Biochemist: A methionine, with its flexible, greasy side chain, sits on a helix in the middle of this site. The target is an ADF-H domain-containing protein from Schistosoma: MNSGVKCHSSCLVAYNDLKMHKKHRYVLLHIDGGGEVRILKEAKREATYEDFRNDMIEAMKLGDGRYVVYDYEYPNKTTDLFFIMWTPRNLSLLKNMVYASTMCCIKCQFQGVKHTLEAHDLEDISEERFIEVGKQNRLC

The starting design is an 83-residue minibinder: NDDDDDVTEAEVVRAYRRAARTLRRIERRVERQPNDDQDRLFFRLMYKLFKRAVRRHRSGLISNREFVEVMEFFARLLARRLQ

How does it meet that methionine?

Structural biologist: All structures and binding effects here are computed, not measured. The binder's second and third helices surround the methionine, target M97, with M46, L49, V70, F73, F74 and L77 nearby. Binder L41, F42 and L45 cover target A100 to C104. Each candidate is compared with its parent, the best design so far.

Biochemist: What happens with R80→Y and R81→H in the binder?

Structural biologist: The pair is computed to be strongly unfavorable. In the parent's third helix, R80 rests against target N2, while R81 grazes N2 and C104. The candidate has no reliable pose. Rings may suit this polar edge less than flexible arginines, but the two mutations can't be separated here.

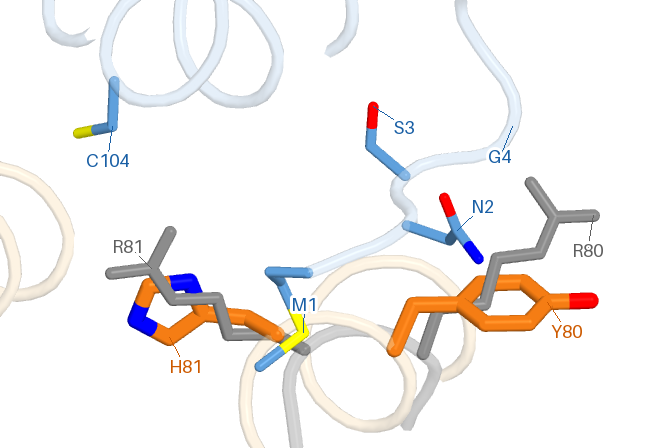
R80→Y and R81→H near target M1, N2 and C104, with old side chains gray, new ones orange and target residues blue. The close-ups each come from a single predicted structure, whose polar contacts are dashed; the text follows the consensus of the predictions, so the two can differ.

Biochemist: And R32→A, F74→A and R81→H?

Structural biologist: These are computed to be favorable and give a new parent. A74 still touches target M97, so that contact needs no ring. Binder M46 trades target A100 for M97, and R56 leaves L93. Neither A32, in the first helix, nor H81 holds a steady contact. No mutation earns sole credit, but tolerating H81 makes R80→Y the likelier problem earlier.

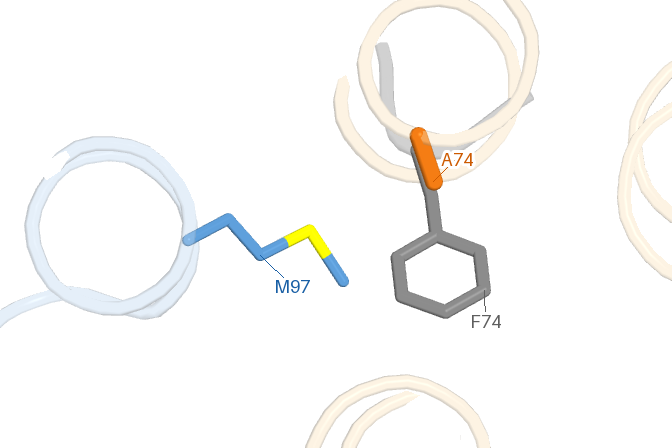
F74→A beside target M97.

Biochemist: What about L41→F, F42→I and F73→Y?

Structural biologist: They are computed to be very unfavorable, with no dependable placement. Parent L41 covers target M103 and C104, F42 lies on S101, and F73 meets L94, M97 and V98. Tyrosine may push a hydroxyl into that nonpolar patch, though the reshaped second-helix side chains could matter as much.

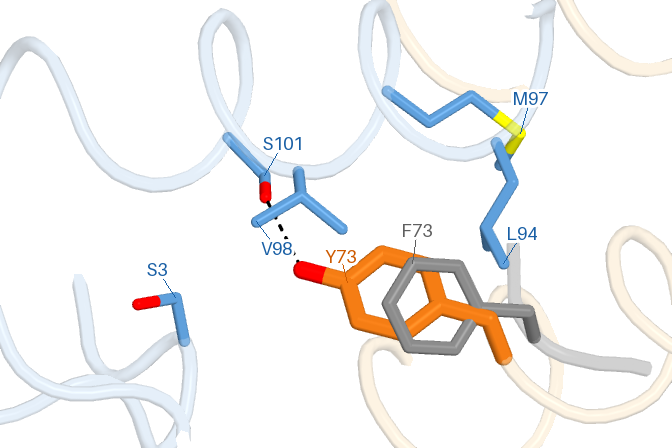
F73→Y with target L94, M97, V98 and S101.

Biochemist: How do Q38→V, L77→N and R80→H fare?

Structural biologist: This candidate is computed to be unfavorable. V38 keeps target C108 but loses C104. N77 retains only S101, giving up leucine's contacts with S3 and M97. H80 touches S3, without arginine's hydrogen bond to the M1 backbone. Binder F42 gains C104 and K48 forms a salt bridge with target E118, but M46 also leaves M97. Exposing that methionine plausibly contributes.

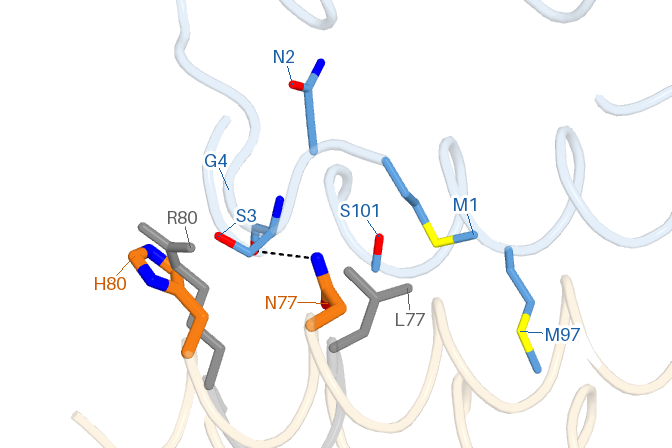
R80→H and L77→N near target M1, S3, M97 and S101.

Biochemist: Take F42→M, L49→I, L77→Q and R80→K.

Structural biologist: The set is computed to be highly unfavorable, and no convincing complex emerges. In the parent, L49 lies against target N96 and M97, L77 against M97 and S101, and F42 against S101, while R80 bonds to M1. Branching at 49 and polarity at 77 could both disturb the packing around M97.

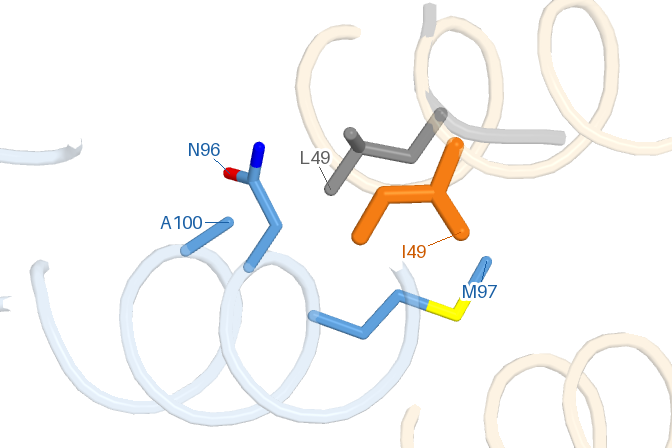
L49→I laid onto the parent's pose, with target N96, M97 and A100.

Biochemist: What do Q38→A and I62→M do?

Structural biologist: They are computed to be favorable, and both carry forward. Q38 leans on target C104 and C108, whereas alanine only brushes C104. Loop residue 62 skims L93 either way. Binder F42 gains target C104, M46 regains A100 and L49 reaches L93, although E69 leaves L94. A smaller residue 38 may let the second helix settle closer, but its effect isn't isolated.

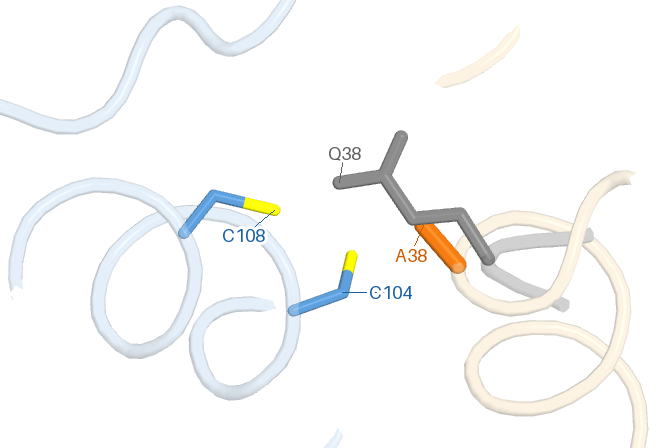
Q38→A beside target C104 and C108.

Biochemist: And D6→G with F42→H?

Structural biologist: That combination is computed to be unfavorable. Loop position 6 has no lasting target contact before or after. H42 keeps target S101 and C104, but binder M46 loses A100 and S101. K48 pairs with target E118, V70 reaches L93 and H81 hydrogen-bonds to the S101 backbone, evidently without compensating. The smaller, more polar ring may support the nonpolar core less well.

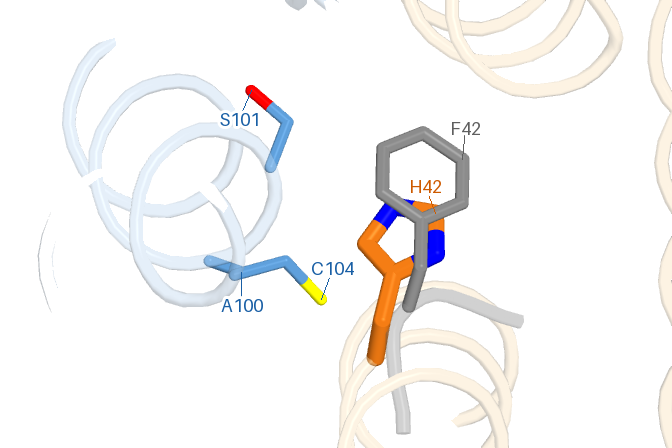
F42→H with target A100, S101 and C104.

Biochemist: What of L45→K, V70→F and A74→F?

Structural biologist: These are computed to be sharply unfavorable, leaving the binding mode unresolved. Parent L45 nestles among target M85, A100 and M103, where lysine would probably bury a charge. V70 touches L94 and M97, and A74 touches M97, so the added rings could crowd the methionine. Phenylalanine at 74 does fit the starting design, however.

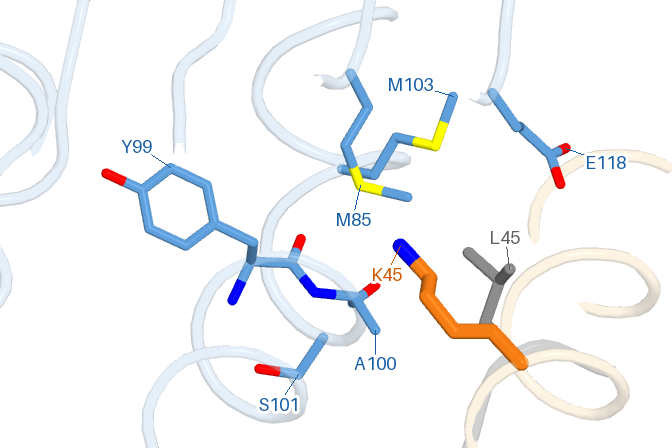
L45→K laid onto the parent's pose, with target M85, A100, M103 and E118.

Biochemist: Suppose we take L45→I, L49→H, A53→V and R80→A.

Structural biologist: The result is computed to be strongly unfavorable, without a trustworthy pose. Parent A53 and R80 only graze target L93 and N2, respectively. The leucines do more, with L45 in its nonpolar hollow and L49 spanning target L93, N96 and M97. Changing their shape or polarity seems the likelier cost.

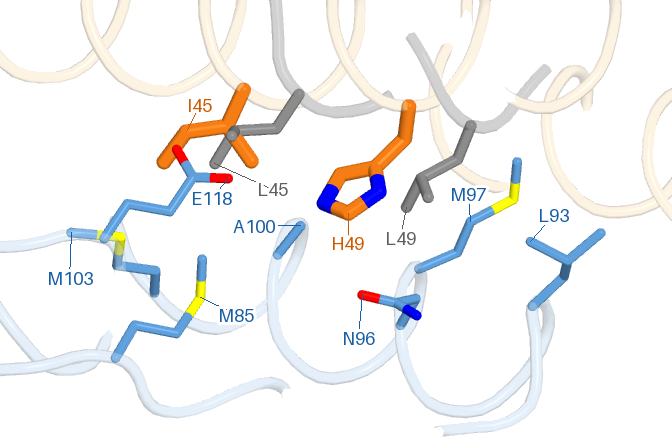
L49→H and L45→I among target M85, L93, N96, M97 and M103.

Biochemist: How about F42→I, L49→I, R56→K and Q83→N?

Structural biologist: Though they look conservative, they are computed to be very unfavorable, and the placement becomes uncertain. Parent R56 and Q83 hardly reach target L93 and N2, whereas F42 and L49 lie firmly on the site. Isoleucine branches right beside the backbone, so it may fail to reproduce either fit despite being hydrophobic.

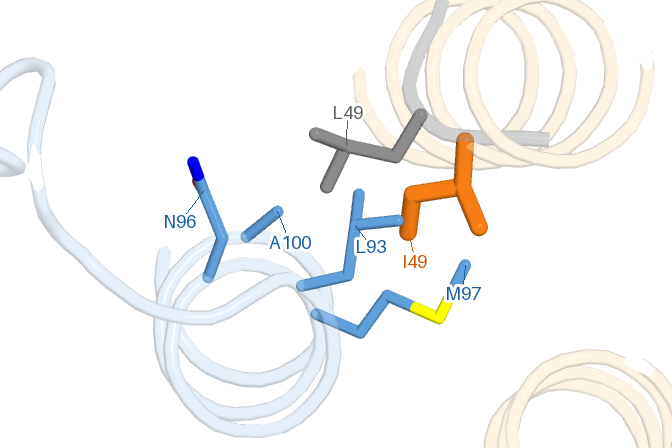
L49→I laid onto the parent's pose, with target L93, N96, M97 and A100.

Biochemist: What comes of F42→Y, R56→F and M62→Q?

Structural biologist: Together they are computed to be highly unfavorable, with no settled arrangement. Parent R56 and M62 just brush target L93, while F42 covers S101 and C104. There may be no room for tyrosine's hydroxyl there, although the other mutations remain possible causes.

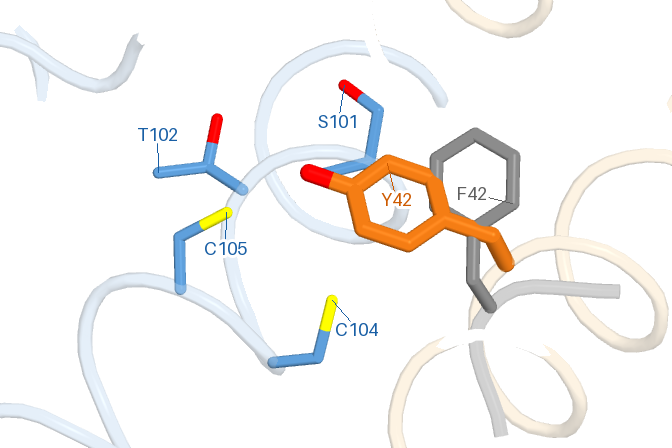
F42→Y laid onto the parent's pose, with target S101, T102, C104 and C105.

Biochemist: Consider A38→I, F42→T, A74→W and L77→T.

Structural biologist: This candidate is computed to be strongly unfavorable, and the binder shifts. T42 exchanges target S101 and C104 for M1, and T77 exchanges M97 and S101 for M1 and S3. W74 stays on M97, I38 loses the light touch on C104, and binder L45 leaves M85. The threonines may be too short and polar to anchor the helices, especially beside a bulky tryptophan.

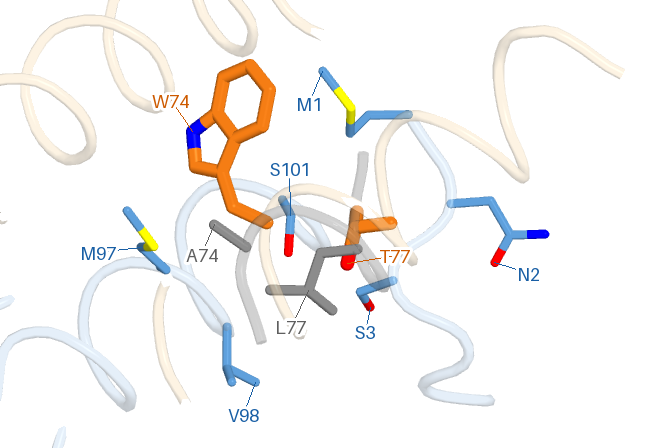
L77→T and A74→W near target M1, S3, M97 and S101.

Biochemist: And L41→V, L45→R, R56→I and V70→A?

Structural biologist: They are computed to be severely unfavorable, and no credible pose results. Parent L41 touches target M103, R56 skims L93, and V70 meets L94 and M97. My main suspect is arginine replacing L45 among target M85, A100 and M103. As with lysine, the charge seems ill-suited to that hollow, even with target E118 nearby.

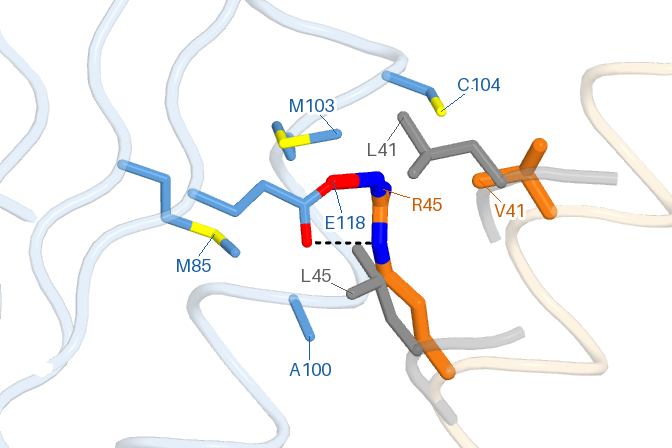
L45→R and L41→V with target M85, A100, M103, C104 and E118.

Biochemist: What about V70→Y with L77→F?

Structural biologist: The pair is computed to be very unfavorable, with the docking left in doubt. Parent V70 meets target L94 and M97, and L77 meets M97 and S101. Larger rings on both sides of the methionine could hold the third helix away from the surface.

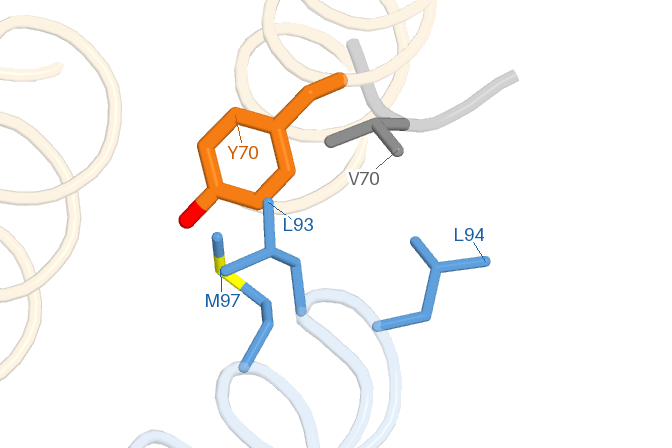
V70→Y beside target L93, L94 and M97.

Biochemist: How do T22→F, E31→R, V70→A and F73→L turn out?

Structural biologist: These are computed to be favorable and become part of the parent. L73 keeps phenylalanine's contacts with target L94, M97 and V98. A70 only grazes L93, L94 and M97, where valine presses on the latter two. Less bulk may help the third helix sit comfortably, and V70→A now looks less responsible for its earlier candidate's result. Positions 22 and 31, in the first helix, have no stable target contact before or after, so contacts can't explain any contribution from them.

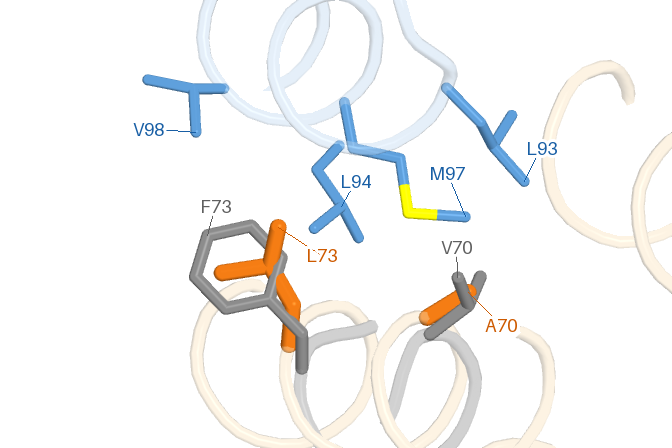
F73→L and V70→A with target L93, L94, M97 and V98.

Biochemist: What happens with A53→L and L77→N?

Structural biologist: They are computed to be strongly unfavorable, with no well-defined complex. Parent A53 lightly touches target L93, so leucine could crowd it. Asparagine at 77 again removes a nonpolar partner from target M97 and S101, in keeping with its earlier showing.

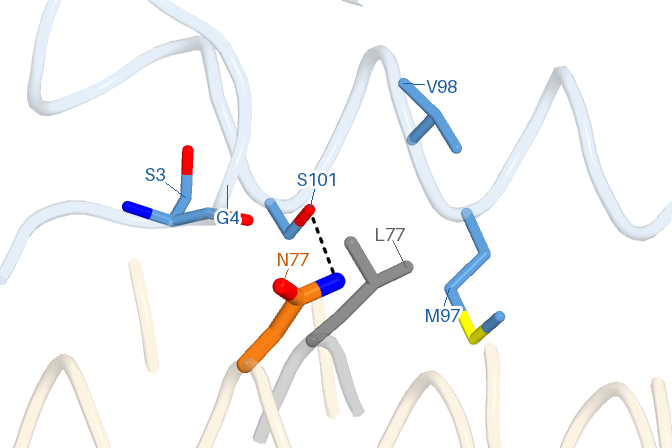
L77→N near target S3, M97, V98 and S101.

Biochemist: And L45→I with A53→P?

Structural biologist: That pairing is computed to be highly unfavorable and yields no reliable pose. Isoleucine may fit target M85, A100 and M103 less well than leucine. But A53, though it scarcely reaches target L93, lies within the second helix, where proline would break backbone hydrogen bonding. Either could be responsible.

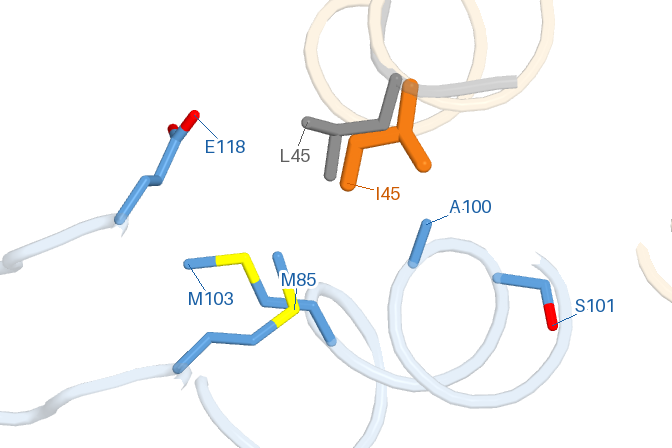
L45→I laid onto the parent's pose, with target M85, A100, M103 and E118.

Biochemist: What do L49→Y, R52→K and A53→L give?

Structural biologist: The candidate is computed to be very unfavorable. Y49 keeps target L93, N96 and M97 and adds a hydrogen bond to N96. K52 and L53 press on L93, which their predecessors only graze; L53 also reaches M97, and binder L77 gains V98. However, binder L45 loses target M103 and M46 loses A100. Extra bulk at one end of the helix may lift its middle off the site.

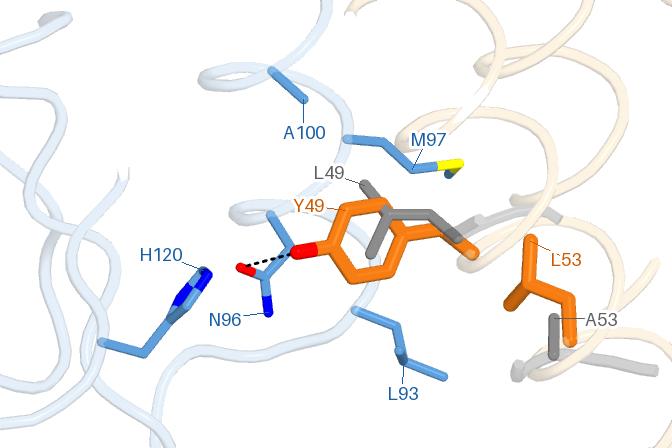
L49→Y and A53→L with target L93, N96, M97 and H120.

Biochemist: Which design is best overall?

Structural biologist: The current parent, carrying T22→F, E31→R, R32→A, Q38→A, I62→M, V70→A, F73→L, F74→A and R81→H. It is computed to be far more favorable than the start, with a confidently predicted interface. Its sequence is: NDDDDDVTEAEVVRAYRRAARFLRRIERRVRAQPNDDADRLFFRLMYKLFKRAVRRHRSGLMSNREFVEAMELAARLLARHLQ

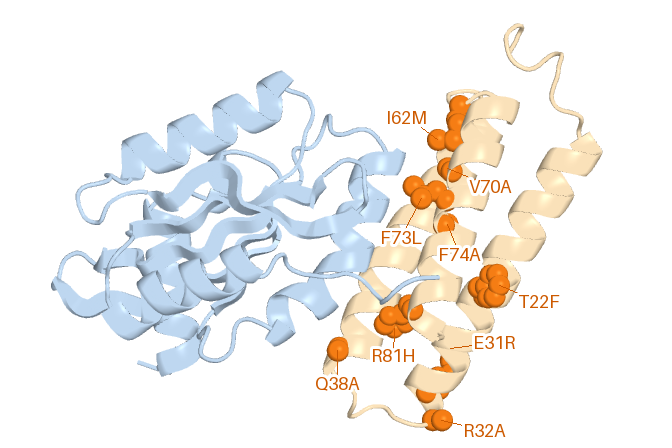
The whole final complex, with the target pale blue, the binder pale orange and side chains differing from the start as orange spheres.

Biochemist: So what does this target want from a binder?

Structural biologist: The predictions favor a close, nonpolar fit around target M97 and along its helix. On the binder's second helix, that means L41 on target M103 and C104, F42 on S101 and C104, L45 among M85, A100 and M103, M46 over M97, A100 and S101, and L49 across L93, N96 and M97. Binder R44 adds a salt bridge to target E118. On the third helix, they favor leucines at 73 and 77 and a small A74, all touching M97, with alanines at the flanking positions 38, 53 and 70.

They disfavor charge at 45, polar residues at 77, rings at 70, extra bulk at 53, and even similar-looking replacements for F42, L45 and L49. Because the mutations come in groups, these preferences are inferences. Still, added hydrogen bonds and salt bridges do not rescue the candidates here that lose central nonpolar contacts, so the predictions favor protecting that packing first.